# Shaping a nanobody against a DUF6124 family protein

The target, a DUF6124 family protein from an unclassified Pseudomonas: MKTQVNDDLPTSVFNVRPDLSSEEALVNASELLASASAMANEQAFSSSGSQRLQTFGLAQLIESAHLLVNKKRGQI

The starting nanobody, our binder: QVQLVESGGGSVQPGGSLRLSCVVSGYTSSDYIVGWFRQVPGKGLEWVSGIDTDDDDTYYADSVKGRFTISQDNAKNTVYLQMNSLKPEDTAMYYCAAKDLEDPTGFVFDYWGKGTQVTVSS

Predicted complex (target, then binder):
């Protein structure tokens, strides 16, 4: 079985299945963003100094994306 | 009720300067973060700069470091964003936003201004 030689294609760290529906993609994105939002919020309240300010801005951006994904989900 | 009112936006040529102001009214806490988000229509928000009003800690996005300076005058409840060496890429609606650090119940920024437009073009 000589075809087992690993002829590595350039691989993306992240792949999306070609049969993934728009609804399924949005549900997964919403769950990822909810998890990221919760993590960022915890970090913001447990941080101090300039790191704290940076983390509050990060948390806002994540939550804004989360809300937008949920709005699109309601449209489909 | 807490309100944030931005001012100081306008049109300038590349290399010019503007100073944005954010007046915070109705806010009784002395410990909050005030900062600036910006948005180009059809694009996402960007966290530009923030200041902790209690200890003057500051944050700047890499895209504005060395060009923008955030400061405050607590006697006037006003936060300033001095914007120097402006570029066409800085063209956006700039929103002042505030988070009360004594209120743990909200996720992030609780209060937002209506925005002030900054346009950098020839």
């Amino acid at each position: 079985m000589k075809t087992q030689v690993n002829d590595d294609l350039p691989t993306s760290v992240f792949n999306v299945r070609p049969d993934l529906s728009s609804e399924e993609a949005l549900v997964n994105a919403s769950e990822l963003l909810a998890s990221a939002s919760a993590m960022a919020n915890e970090q913001a309240f447990s941080s101090s100094g300039s790191q704290r300010l940076q983390t509050f801005g990060l948390a806002q951006l994540i939550e804004s994306a989360h809300l937008l994904v949920n709005k699109k989900r309601g449209q489909i | 009720q807490v309100q944030l009112v931005e001012s100081g936006g306008g049109s300038v040529q590349p290399g010019g300067s503007l100073r944005l102001s954010c007046v915070v009214s109705g806010y009784t806490s002395s410990d909050y973060i005030v900062g600036w988000f910006r948005q180009v229509p059809g694009k996402g928000l960007e966290w530009v700069s923030g200041i902790d009003t209690d200890d003057d800690d500051t944050y700047y996005a890499d895209s504005v470091k060395g060009r923008f300076t955030i400061s405050q005058d607590n006697a006037k409840n006003t936060v300033y964003l001095q914007m120097n060496s402006l570029k066409p890429e800085d063209t956006a609606m700039y929103y002042c936003a505030a988070k009360d650090l004594e209120d743990p119940t909200g996720f992030v920024f609780d209060y937002w201004g209506k925005g002030t437009q900054v346009t950098v073009s020839s």

The site is mostly helical, running from target A34 to L67, with G49 in a loop. Residues are numbered sequentially along each chain, not by an antibody scheme. Every structure and binding effect here is computed, and none was measured in a laboratory.

Each round makes two swaps in the binder and compares the result with the reference, the best design so far.

## Round 1: Y59G and F107R

Binder Y59, in CDR2, lies against target L53 and Q54, while F107, in CDR3, rests on target N41. Is the predicted effect of Y59G and F107R on affinity positive, negative or null?

Positive, and this becomes the reference. R107 hydrogen-bonds to target S37 and the A34 backbone and lies along A38 and N41, so its long, polar side chain seems to suit this stretch. G59 gives up most contact, but binder W47 now packs on target L53 and Q54, and binder D52 forms a salt bridge with target R52. Either swap could be responsible.

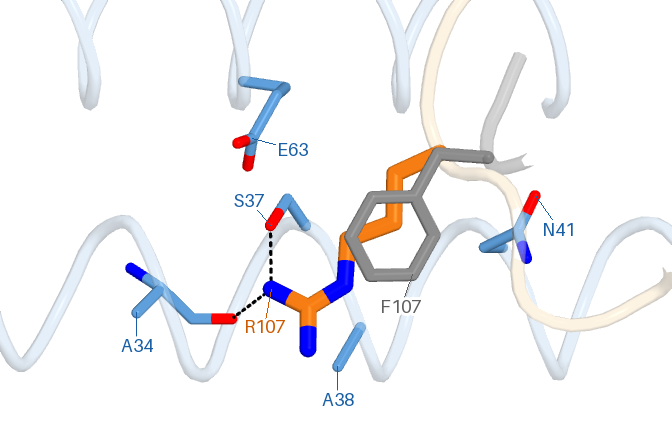
F107R beside target A34, S37, A38, N41 and E63, with the old side chain gray, the new one orange and the target's residues blue. Here and below, any dashes link polar atoms that lie close in one sampled model; the discussion ignores those that don't recur across predictions.

## Round 2: G50L and L101W

Binder G50 grazes target L53, and binder L101 packs against target F45 and F56. With G50L and L101W, is the binder expected to lose or gain affinity?

It is predicted to lose a great deal. L50 reaches target L53 and F56, and W101 adds target R52, but binder D55 loses its salt bridge to R52 and binder P104 its backbone hydrogen bond to target N41. The added bulk may displace neighbouring contacts.

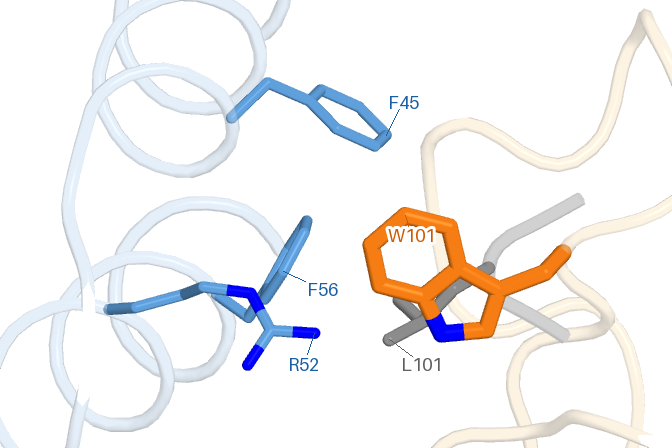
L101W with target F45, R52 and F56.

## Round 3: G59N and R107Y

Binder G59 skims target S50 and L53, while R107 hydrogen-bonds to target A34 and S37. Do G59N and R107Y make the modelled binding better?

No, it gets worse. N59 gains a hydrogen bond to the target S50 backbone, but Y107 touches only target E63. Losing arginine's network probably outweighs that gain.

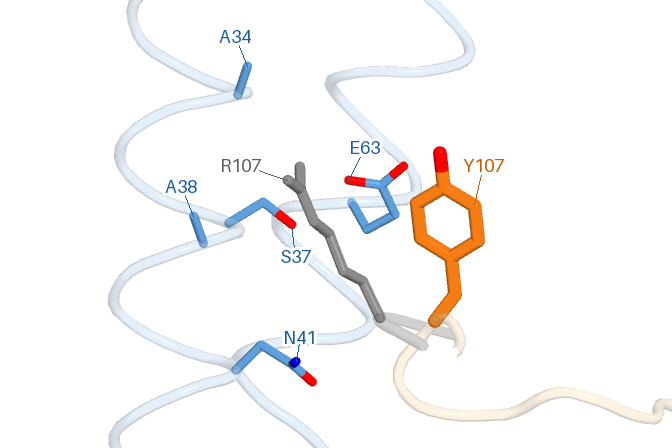
R107Y with target A34, S37, A38, N41 and E63.

## Round 4: T58S and T105L

Binder T58 brushes target G49, S50 and L53, and binder T105 brushes target N41. Are T58S and T105L likely to hurt the interaction?

No, predicted binding stays about the same, and the reference stands. Both new side chains remain at the fringe, which may explain the tolerance.

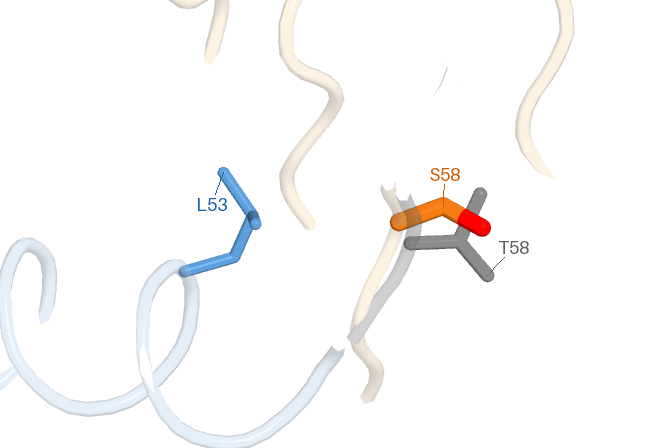
T58S beside target L53.

## Round 5: G50Y and T105D

Binder G50 and T105 make only glancing contact, with target L53 and N41 respectively. What effect on affinity is computed for G50Y and T105D?

A strongly negative one. The variant finds no reliable binding pose, so its contacts cannot be read. Both designs that enlarge position 50 fare badly, suggesting limited room, though each carries another swap.

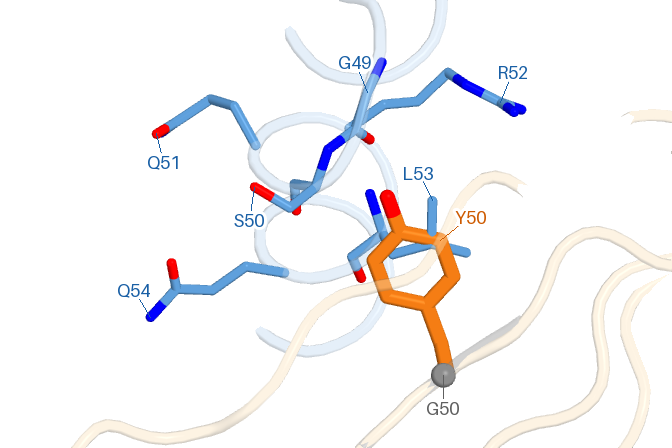
G50Y, with the variant laid onto the earlier design's pose, near target G49 to Q54.

## Round 6: L101V and R107F

Binder L101 sits on target F45 and F56, and R107 spans target A34 to N41. Does predicted affinity fall or rise with L101V and R107F?

It falls. The shorter V101 only grazes target F45 and R52, while F107 keeps just target N41 and has no polar group to bond with S37. Both losses plausibly contribute.

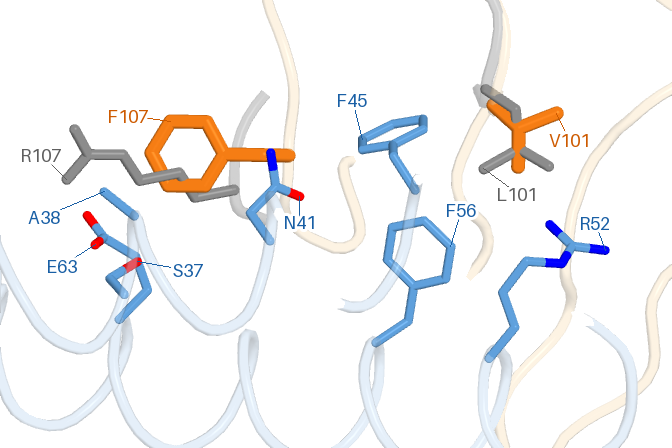
R107F and L101V with target S37, A38, N41, F45, R52, F56 and E63.

## Round 7: P104F and T105S

Binder P104 packs on target F45 and hydrogen-bonds through its backbone to target N41, which T105 brushes. Should P104F and T105S improve binding?

No, it is predicted to stay about level, so neither is kept. F104 makes the same contacts as proline, and S105 remains peripheral.

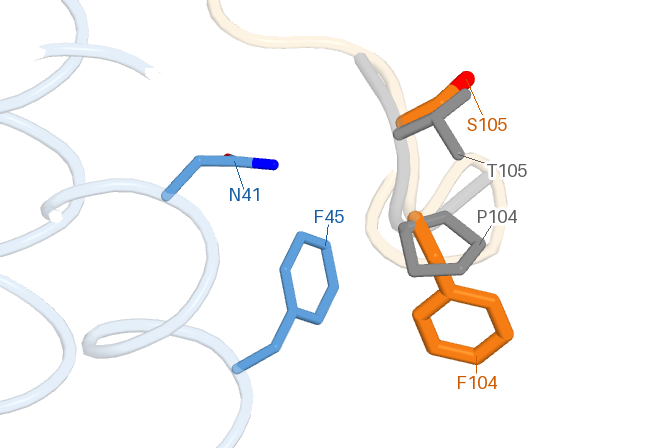
P104F and T105S beside target N41 and F45.

## Round 8: L101V and F109W

Binder L101 contacts target F45 and F56. Binder F109 packs on target F56 and Q60, with a backbone hydrogen bond to Q60. Are L101V and F109W likely to do harm?

Yes, modelled binding weakens. V101 keeps only F56, and W109 shifts to target A59 and E63, losing the Q60 bond. Valine may be too short and tryptophan too large to preserve the fit.

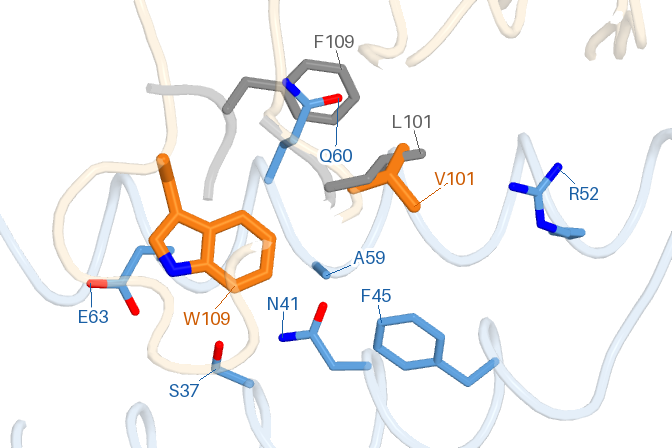
F109W and L101V, with the old binder laid onto the new pose, among target S37, N41, F45, R52, A59, Q60 and E63.

## Round 9: T58F and V108E

Binder T58 skims target G49, S50 and L53, while V108 rests on target Q60 and E63. Is the predicted effect of T58F and V108E positive, negative or null?

Positive, and both swaps enter the reference. F58 still makes only light contact, and E108 lies against target E63, a like charge. These contacts do not explain the gain.

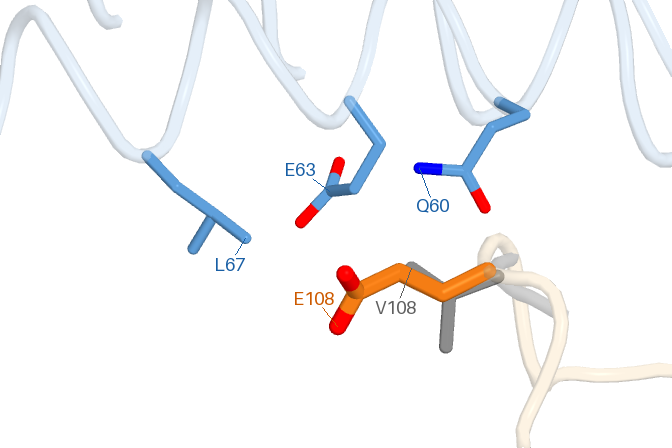
V108E with target Q60, E63 and L67.

## Round 10: L101F and P104R

Binder L101 and P104 both touch target F45. L101 also meets target F56, and P104's backbone bonds to target N41. Should L101F and P104R lose or gain affinity?

They gain it in the prediction, giving a new reference. Both positions keep these contacts, and binder R107 adds a backbone-to-backbone hydrogen bond with target Q60, although binder D55 loses its salt bridge. A phenyl ring may fit the two target rings better than leucine, but the swaps' contributions cannot be separated.

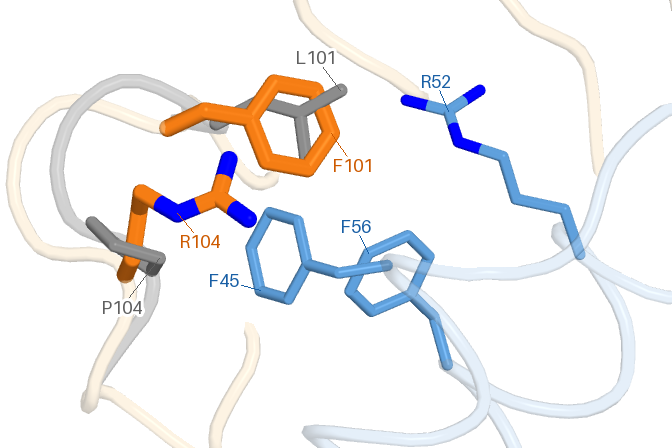
L101F and P104R with target F45, R52 and F56.

## Round 11: G59S and F101Y

Binder G59 scarcely meets target S50, and F101 packs against target F45 and F56. Do G59S and F101Y strengthen predicted binding?

No, they weaken it. S59 gains contact with target S50 and L53, but Y101 loses F45. Binder R107 also loses its bonds to target S37, Q60 and E63. Either added hydroxyl could be disturbing the fit.

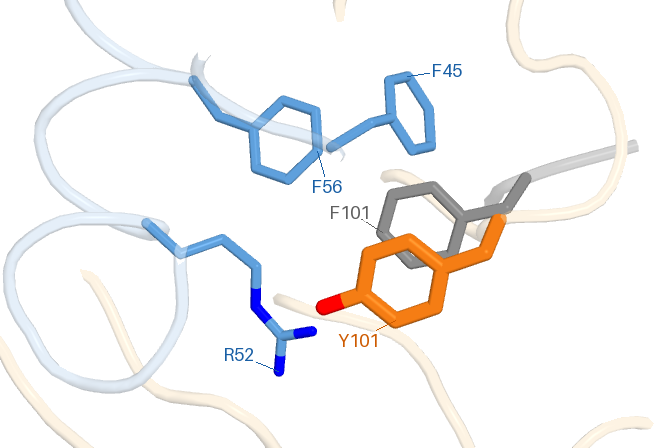
F101Y with target F45, R52 and F56.

## Round 12: R104S and E108V

Binder R104 engages target N41 and F45. Binder E108 now hydrogen-bonds to target Q60 and lies against E63. Are R104S and E108V likely to hurt?

Yes, predicted binding drops sharply. S104 makes no lasting contact, V108 packs on target A59, Q60 and E63 without the hydrogen bond, and binder R107 leaves target S37 and A38. CDR3 appears to loosen its hold.

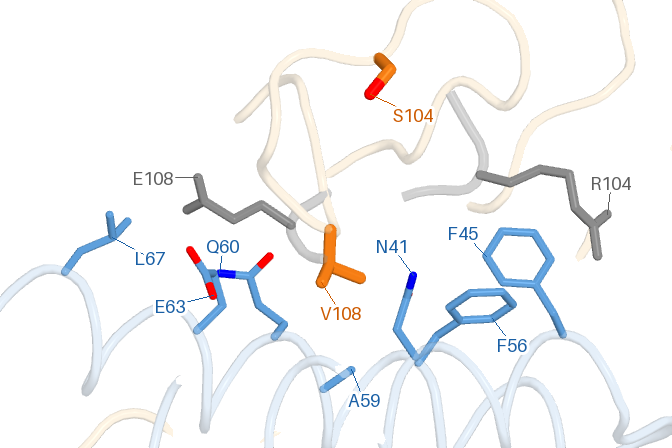
E108V and R104S with target N41, F45, F56, A59, Q60, E63 and L67.

## Round 13: I33T and G106E

Binder I33, in CDR1, packs against target L53 and F56, while G106 grazes target N41. Which way do I33T and G106E move computed affinity?

Down. T33 only brushes L53, E106 stays marginal, and binder R107 loses its backbone bond to target Q60. The smaller, more polar threonine probably covers this hydrophobic patch less well.

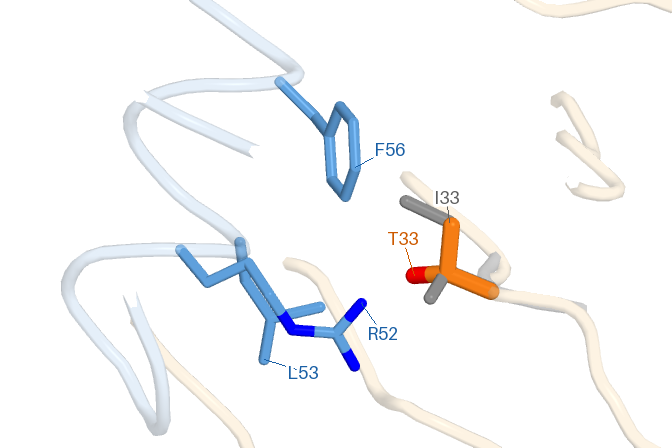
I33T with target R52, L53 and F56.

## Round 14: D57E and G59P

Binder D57 rests on target G49, and G59 skims target S50. Is affinity expected to be lost or gained with D57E and G59P?

The prediction is a large loss. E57 leaves G49. P59 packs on target S50, L53 and Q54, but binder W47 loses L53, and binder R107 its hydrogen bonds to target S37 and Q60. Proline may strain the backbone or crowd W47.

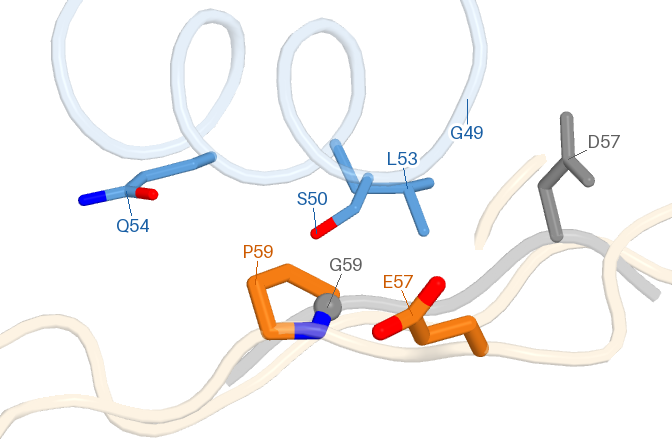
G59P and D57E with target G49, S50, L53 and Q54.

## Round 15: R107Q and E108S

Binder R107 hydrogen-bonds to target S37 and Q60 and forms a salt bridge with target E63. Binder E108 also bonds to Q60. Do R107Q and E108S make the binder bind better?

No, modelled binding is far worse. Q107 makes only faint contacts, S108 keeps just E63, and binder R104 loses its bond to target N41. Shorter, neutral side chains seem unable to sustain this network.

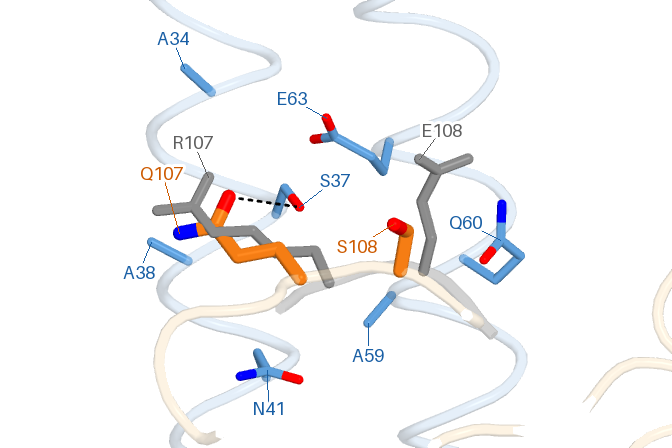
R107Q and E108S with target A34, S37, A38, N41, A59, Q60 and E63.

## Round 16: I51Y and D57S

Binder I51 grazes target L53, and D57 sits against target G49. Are I51Y and D57S likely to damage the interaction?

No, predicted affinity is about unchanged, and the reference stays. Y51 remains marginal and S57 still meets G49, suggesting that this contact needs no negative charge.

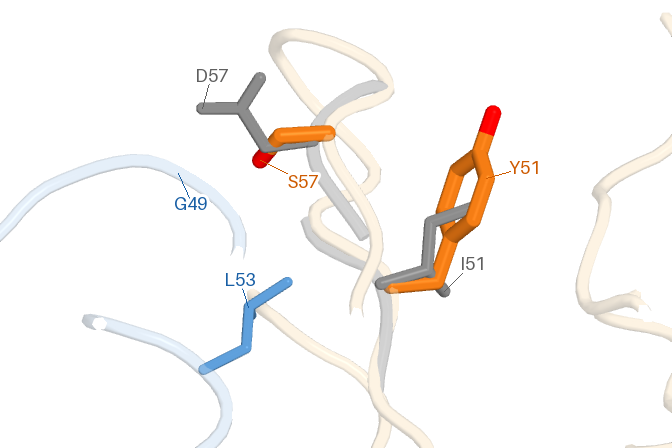
D57S and I51Y beside target G49 and L53.

## Round 17: R104F and T105L

Binder R104 holds target N41 and F45, and T105 brushes N41. Is the computed effect of R104F and T105L positive, negative or null?

Strongly negative. Neither new residue keeps steady contact, binder F101 loses target F45, and binder R107 loses target S37. F104 and L105 were each tolerated in earlier rounds, so the trouble may lie in their combination or in the since-altered CDR3.

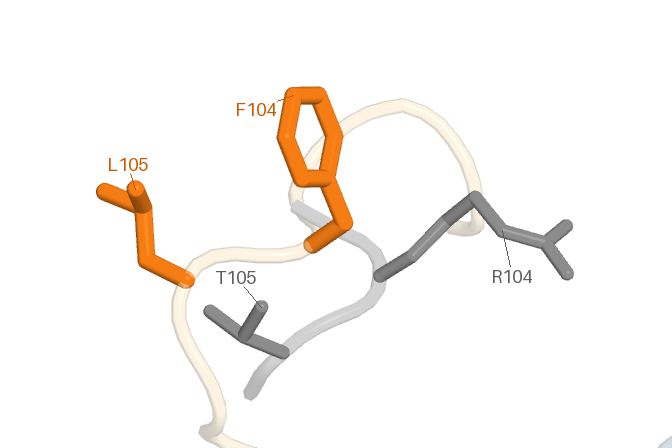
R104F and T105L, with the old binder laid onto the new pose and no target residue close enough to draw.

## What this target wants

The best design is the reference from round 10: QVQLVESGGGSVQPGGSLRLSCVVSGYTSSDYIVGWFRQVPGKGLEWVSGIDTDDDDFGYADSVKGRFTISQDNAKNTVYLQMNSLKPEDTAMYYCAAKDFEDRTGREFDYWGKGTQVTVSS

It carries T58F, Y59G, L101F, P104R, F107R and V108E. It is predicted to bind far better than the start, with a confidently modelled interface.

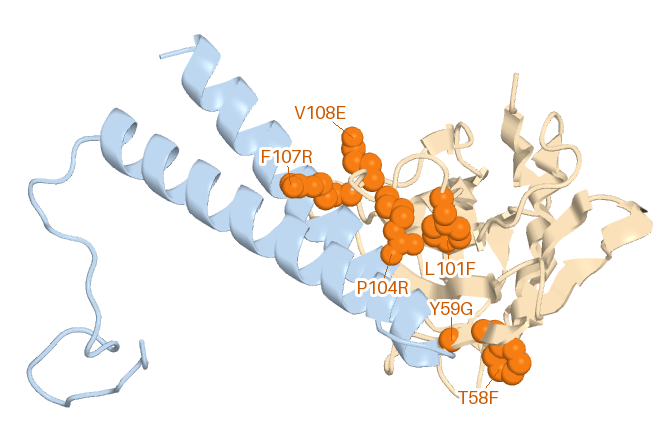
The whole final complex, with the target pale blue, the binder pale orange and the side chains that differ from the start as orange spheres.

The predictions favor a hydrophobic centre, with binder I33, W47, F101 and F109 covering target F45, L53 and F56. Binder F37, L45 and W112 extend the packing over target G57, Q60 and L61.

Around that centre, they favor long, charged side chains. Binder R107 links target S37, Q60 and E63, E108 bonds to Q60, and R104 lies on target F45 while its backbone holds N41. Binder D52 pairs with target R52.

They also favor glycine at binder 50 and 59, while 51, 57 and 58 look more forgiving. Designs predicted to bind less well include those that enlarge 50 or 109, shrink 33, put valine, tyrosine or tryptophan at 101, or replace R107. Since the swaps came in pairs, these preferences for single positions remain inferences.